Interviewer: Which surface of the target does this nanobody cover?

Designer: The target is the UPF0102 protein B0I21_1023 from Sphingobacteriaceae, and the binder covers one face of a helix, a neighbouring loop and strand, and the C-terminal tail. Every structure and outcome we discuss is computed, with no measured affinity behind it.

Interviewer: Here is the target sequence: MAKHLDDGKRGEAMAADFLRSQGYKIVTTNWRDRYCEVDIIAKDGGTLVFVEVKARTSIHYGTPETFVDGRKQALLIRAADTYLALSNHEGEIRFDIVSVYLGQEHQIELIKDAFWSN

And the starting binder: EVQLVESGGGLVQPGGSLTLSCAASGFTSIPGIEAWYRQAPGKKRELVAGIYRAGGIKYADSVKGRFTISRDNAKNSVYLQMNSLRAEDTAVYYCAADEEPTGGSEGYFDYWGQGTLVTVSS

Computed backbone of the complex, before any changes:
Amino acid sequence: MAKHLDDGKRGEAMAADFLRSQGYKIVTTNWRDRYCEVDIIAKDGGTLVFVEVKARTSIHYGTPETFVDGRKQALLIRAADTYLALSNHEGEIRFDIVSVYLGQEHQIELIKDAFWSN
Amino acid sequence: EVQLVESGGGLVQPGGSLTLSCAASGFTSIPGIEAWYRQAPGKKRELVAGIYRAGGIKYADSVKGRFTISRDNAKNSVYLQMNSLRAEDTAVYYCAADEEPTGGSEGYFDYWGQGTLVTVSS
Repeated sequence: MAKHLDDGKRGEAMAADFLRSQGYKIVTTNWRDRYCEVDIIAKDGGTLVFVEVKARTSIHYGTPETFVDGRKQALLIRAADTYLALSNHEGEIRFDIVSVYLGQEHQIELIKDAFWSN
Repeated sequence: EVQLVESGGGLVQPGGSLTLSCAASGFTSIPGIEAWYRQAPGKKRELVAGIYRAGGIKYADSVKGRFTISRDNAKNSVYLQMNSLRAEDTAVYYCAADEEPTGGSEGYFDYWGQGTLVTVSS
């Protein structure tokens, strides 16, 4: 039911631009390695950040915009571990969520450190 | 079969330092994630620091700049260097690990140590 390729790519492009405006340096987008994928990998200062992008065209569903269920969290953490094995990063890492609403008003929310908060 | 054993807890004055150790046995490979949690009386368990198999690190905001997590793969051990200790650091500290990195502050690690008590008091 999602709009095909266009909405997904548009949401990720908007998220990357937004992160740049917040001072992030984009390292890569749509990173994949075997069974692992990460929407955006970026740096926020010295912190390596793995970003999940949630793009929506409607707010009819009751799920909070920042919600990422436990299975998806686990998959993203495993993807981060795989990326770290391939990189020289030795500092802090973080998981962020960018929620992009693609309606007429185009709203973007950034939740920093989304997976370790209680 | 898998065991995590903490050591290094004790009584220390404010401003002091302690090093906690977590010796792991029974794992067939380096765990995907290892972490230190702490629990003060009447409080919920909270993340202190975590370290991923490939070297990525996470600190709780309350300990950044004072605590350092590290790992010695040859000894199958994880360490928590605690400096500039404060009374609010008083807690039982737990080591936790998973073979797959599924962790999070929710505390759903497969393996936990017994805990080691750190008391910061003058």

Each trial is compared with the incumbent, the best design so far. Take K to Y at position 58, in CDR2, where lysine forms a salt bridge with target D113 and rests against W116. Is that likely to strengthen binding?

Designer: No, it is predicted to weaken it. The variant has no reliable pose, so I can only infer that losing the charge pair is costly.

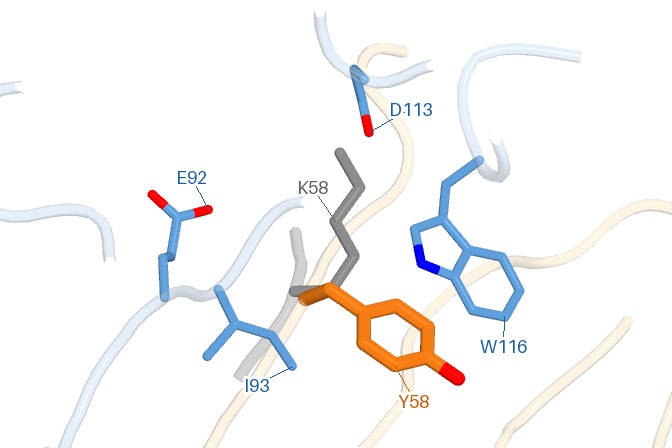
K to Y at position 58, with the old side chain gray, the new one orange, and target E92, I93, D113 and W116 blue. In every panel, a dashed line is a polar contact in that particular model; a bond that most other predictions lack is treated as absent in the text.

Interviewer: Rate P to Y at position 101, in CDR3, where proline lies against target I77 and D81: helps, hurts, or neutral?

Designer: It helps in the prediction, and becomes the incumbent. Tyrosine spans target A74, I77, R78 and D81 and hydrogen bonds to D81, so the ring probably covers the helix more fully. Binder S105 also gains contact with target Q73, and binder F109 with target W116.

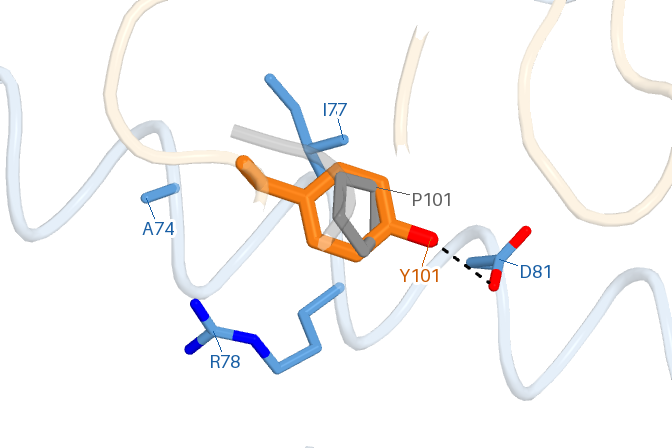
P to Y at position 101, with target A74, I77, R78 and D81.

Interviewer: Binder G56, in CDR2, grazes target L84, G91 and I93. Would G to E at position 56 disrupt binding?

Designer: Yes, predicted binding is badly disrupted. No dependable pose emerges, perhaps because there is too little room for a long, charged side chain.

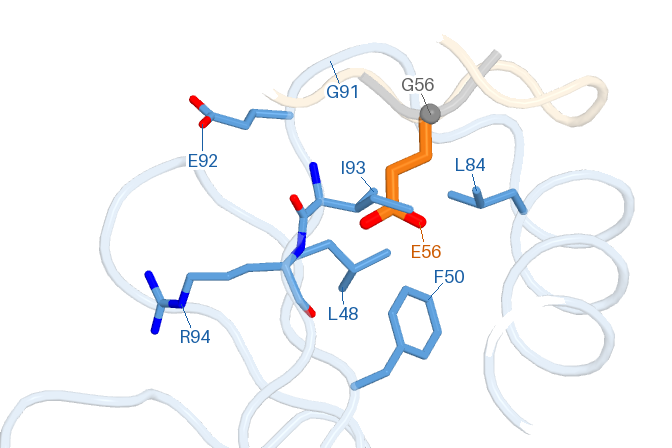
G to E at position 56, overlaid on the earlier pose, with target residues including L84, G91 and I93.

Interviewer: Is K to L at position 58 likely to strengthen binding? The lysine still meets target D113 and W116.

Designer: No, it is expected to weaken it greatly, and the pose is uncertain. Both leucine and tyrosine offer hydrophobic surface, which suggests that packing cannot replace the positive charge.

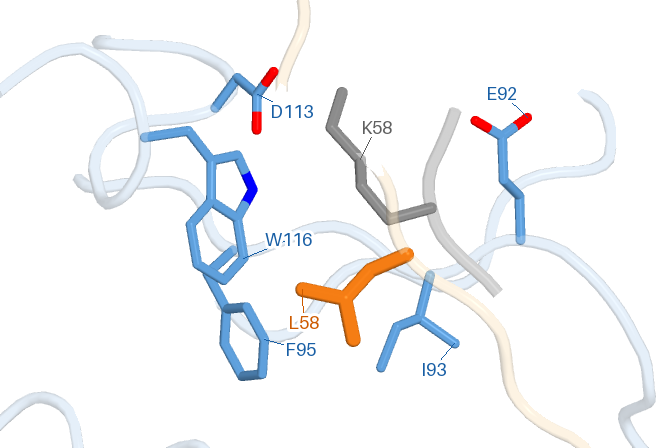
K to L at position 58, with target E92, I93, F95, D113 and W116.

Interviewer: How do you rate T to Q at position 102? This CDR3 threonine only brushes target A74.

Designer: It hurts predicted binding severely. Glutamine finds no lasting contact, binder A54 loses its packing against target D81, and binder S105 loses its hydrogen bond and packing with target Q73. Threonine's own light contact doesn't explain this, though the residue may help shape the loop.

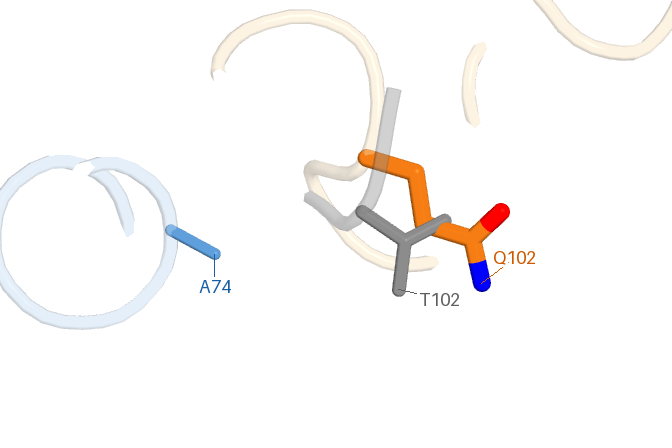
T to Q at position 102, with target A74.

Interviewer: Binder A54, in CDR2, nestles against target D81, L84 and A85, and its backbone hydrogen bonds to D81. Would A to Y at position 54 disrupt binding?

Designer: Yes, modelled binding is weaker. Tyrosine touches the same residues, but the backbone hydrogen bond disappears, as does binder S105's packing with target Q73. The ring may nudge the backbone away from the helix.

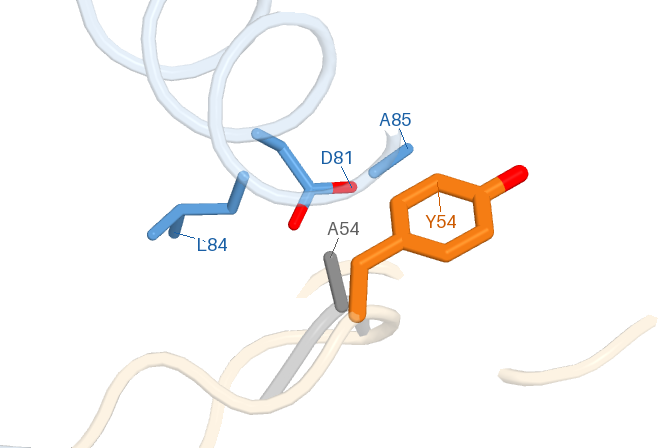
A to Y at position 54, with target D81, L84 and A85.

Interviewer: Next door, binder G55 makes faint contact with target G91. Is G to Y at position 55 likely to strengthen binding?

Designer: No, predicted binding is much weaker, with no settled pose. The turn may need glycine's backbone freedom, or the ring may simply not fit.

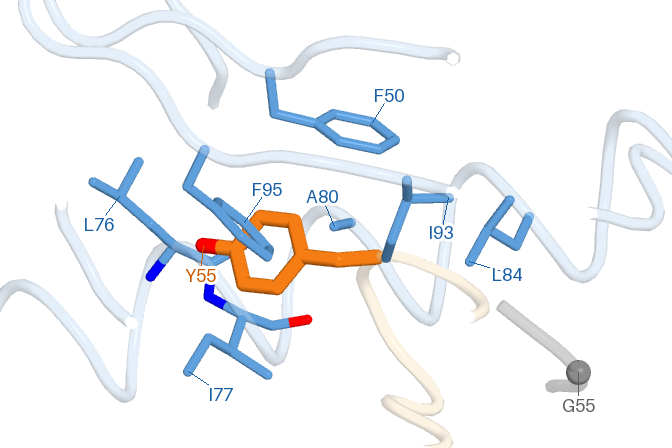
G to Y at position 55, overlaid on the earlier pose, with target residues including I77, A80, L84 and I93.

Interviewer: Rate Y to V at position 101, where tyrosine covers target A74, I77, R78 and D81 and hydrogen bonds to D81.

Designer: It hurts greatly in the prediction, leaving the binder's placement unclear. Valine is probably too short to reach along the helix as the ring does.

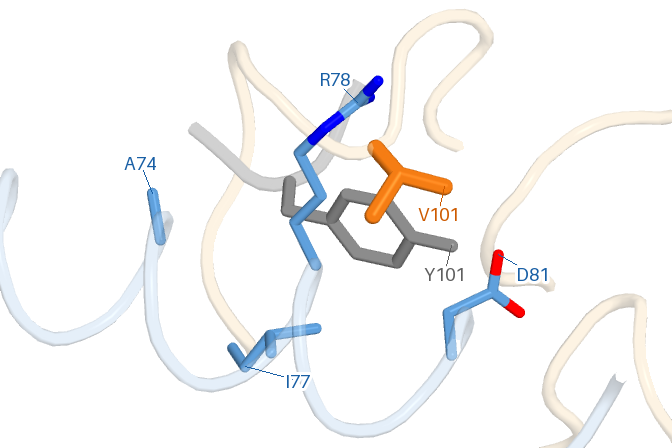
Y to V at position 101, with target A74, I77, R78 and D81.

Interviewer: Would E to T at position 34 disrupt binding? This CDR1 glutamate has no consistent target contact.

Designer: No, it enhances predicted binding, and the swap is carried forward. Threonine has no consistent contact either, and binder S105 loses its packing with target Q73, so the contacts don't explain the gain.

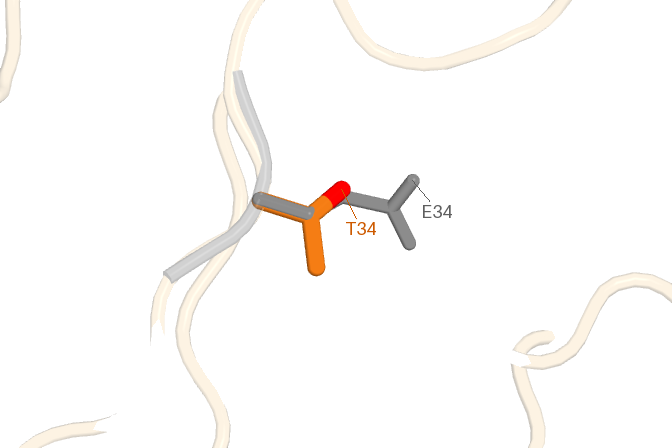
E to T at position 34, with no target residue near enough to draw.

Interviewer: Is S to Y at position 105 likely to strengthen binding? This CDR3 serine now just skims target Q73 and F115.

Designer: No, it is predicted to be about neutral, and the incumbent keeps serine. Tyrosine only brushes Q73, so its extra bulk probably stays at the rim.

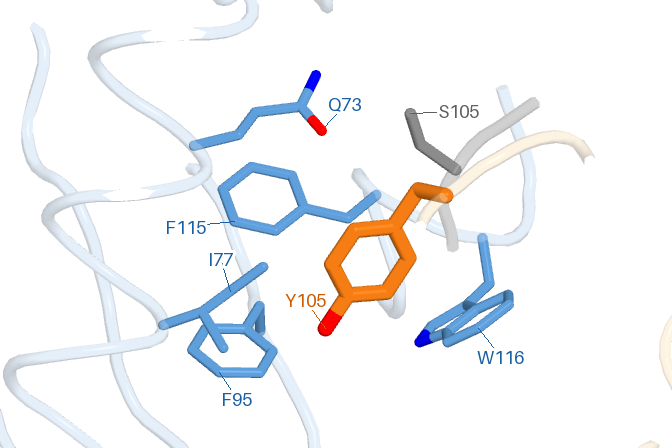
S to Y at position 105, with target Q73, I77, F95, F115 and W116.

Interviewer: Binder Y52, in CDR2, presses against target I77, I93 and W116 and hydrogen bonds to W116. Does Y to A at position 52 help, hurt, or neither?

Designer: It hurts modelled binding sharply. The binder cannot be placed reliably, and a methyl group is probably too small to cover that hydrophobic patch.

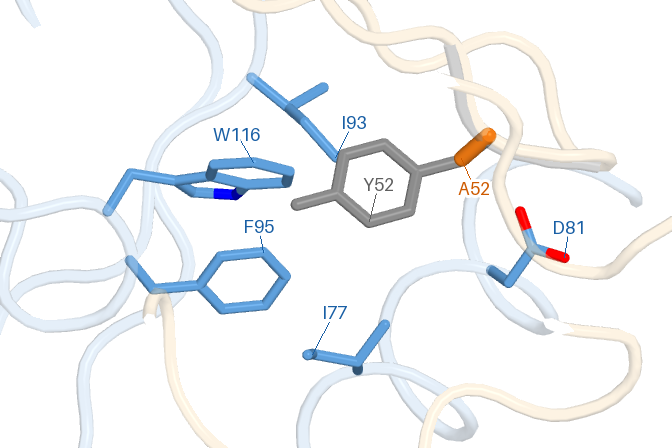
Y to A at position 52, overlaid on the earlier pose, with target I77, D81, I93, F95 and W116.

Interviewer: Starting from those same tyrosine contacts, would Y to L at position 52 disrupt binding?

Designer: No, it enhances computed binding and gives the new incumbent. Leucine keeps contact with target I77, I93 and W116 and adds D81, without the hydrogen bond. Taken with alanine, this suggests that well-fitting hydrophobic bulk matters more than the hydroxyl.

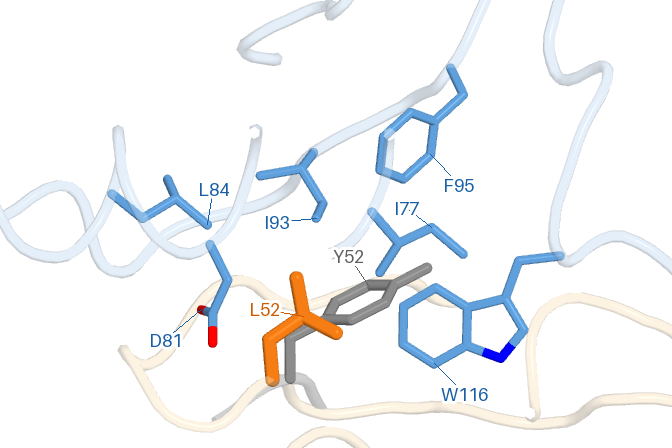
Y to L at position 52, with target I77, D81, L84, I93, F95 and W116.

Interviewer: Binder Y101 now lies across target I77, R78 and D81, hydrogen bonding to D81. Is Y to K at position 101 likely to strengthen binding?

Designer: No, it is expected to weaken it drastically. Lysine holds no stable contact, even with acidic D81. It lacks the flat ring, and target R78 may repel it.

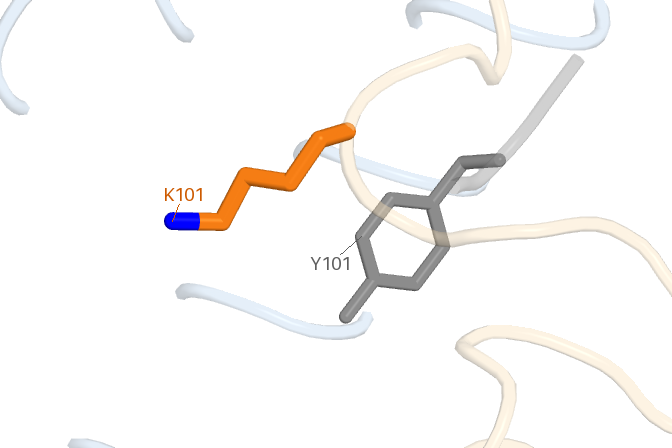
Y to K at position 101, with the old binder overlaid on the new pose and no target residue near enough to draw.

Interviewer: Rate Y to F at position 101, replacing that same tyrosine on the helix.

Designer: Roughly neutral in the prediction, so tyrosine stays. Phenylalanine still covers target I77, R78 and D81 without the hydrogen bond, suggesting that the ring does most of the work.

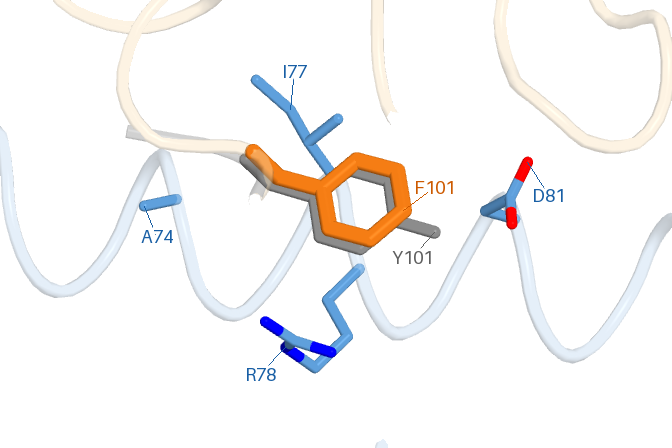
Y to F at position 101, with target A74, I77, R78 and D81.

Interviewer: From the same contacts again, would Y to D at position 101 disrupt binding?

Designer: Yes, modelled binding is severely disrupted. Aspartate meets target R78 through packing, a salt bridge and a backbone hydrogen bond, and binder I33 gains contact with target I77. That apparently cannot replace the ring's coverage, and nearby target D81 may repel the new charge.

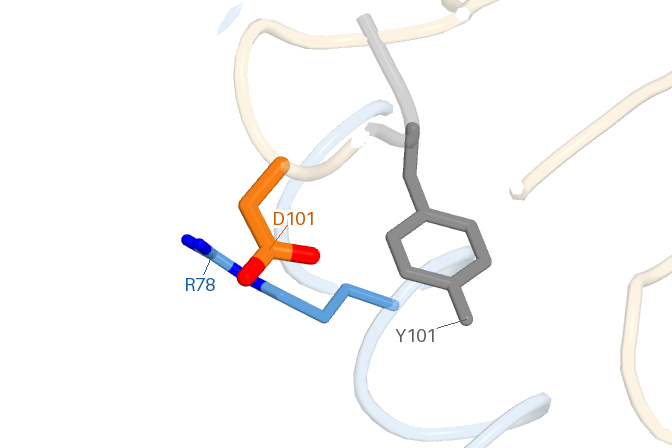
Y to D at position 101, with the old binder overlaid on the new pose, beside target R78.

Interviewer: Binder I57, in CDR2, hydrogen bonds backbone to backbone with target G91 and I93. Is I to V at position 57 likely to strengthen binding?

Designer: No, predicted binding is about the same, and isoleucine stays. Valine keeps those bonds and adds contact with target E92. The backbone probably matters most here.

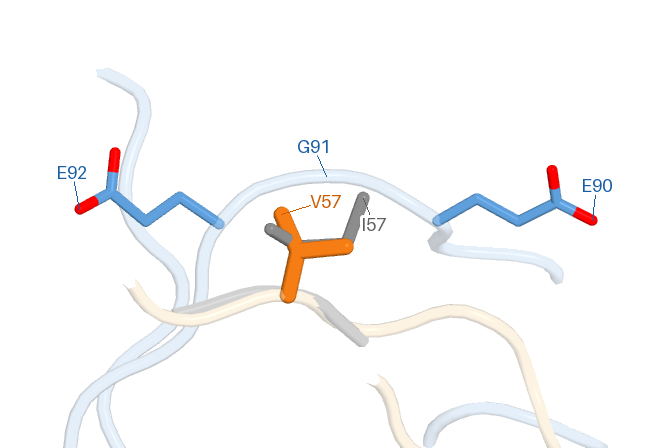
I to V at position 57, with target E90, G91 and E92.

Interviewer: Rate G to S at position 56, where glycine lightly touches target L84, G91 and I93.

Designer: It hurts predicted binding heavily. Serine presses against target I93, and binder K64 gains packing with target E92. However, binder I57 loses its backbone bond to target G91, and binder A54 its packing with target L84. As with glutamate, a side chain here probably wedges the surfaces apart.

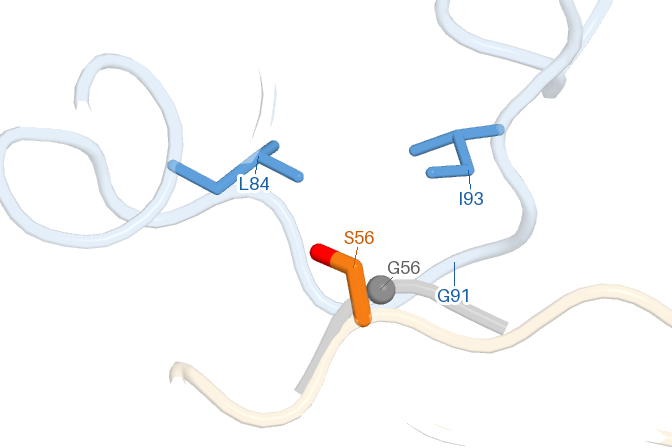
G to S at position 56, with target L84, G91 and I93.

Interviewer: Which design comes out best overall?

Designer: The one combining P to Y at position 101, E to T at position 34 and Y to L at position 52. It is predicted to bind far better than the start, with a confidently modelled interface.

Its sequence is: EVQLVESGGGLVQPGGSLTLSCAASGFTSIPGITAWYRQAPGKKRELVAGILRAGGIKYADSVKGRFTISRDNAKNSVYLQMNSLRAEDTAVYYCAADEEYTGGSEGYFDYWGQGTLVTVSS

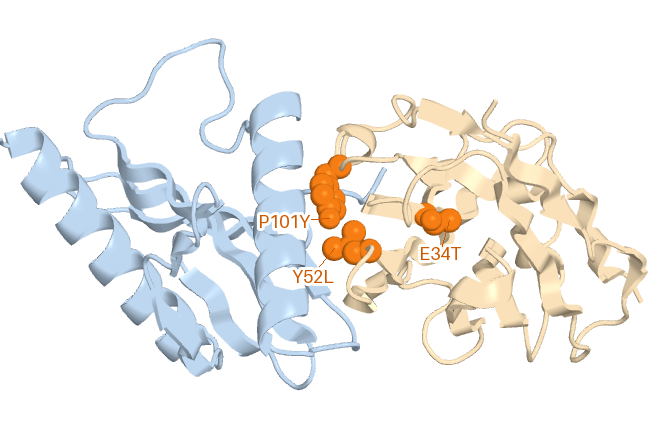
The whole final complex, with the target pale blue, the binder pale orange, and side chains that differ from the start as orange spheres.

Interviewer: What does this target want from a binder?

Designer: The predictions favor an aromatic ring at binder position 101 across target I77, R78 and D81, leucine at 52 against target I77, I93 and W116, and lysine at 58 paired with target D113. They favor a compact CDR2, with alanine at 54, glycines at 55 and 56, and the backbone at 57 bonded to target G91 and I93. Threonine is preferred at 34 and 102, for less clear reasons. Binder I33 and L47 also cover target W116, and binder K64 pairs with target E92, though no swap tests them.

The predictions disfavor added bulk at 54 through 56, losing the charge at 58, shrinking 52 to alanine, and small or charged side chains at 101.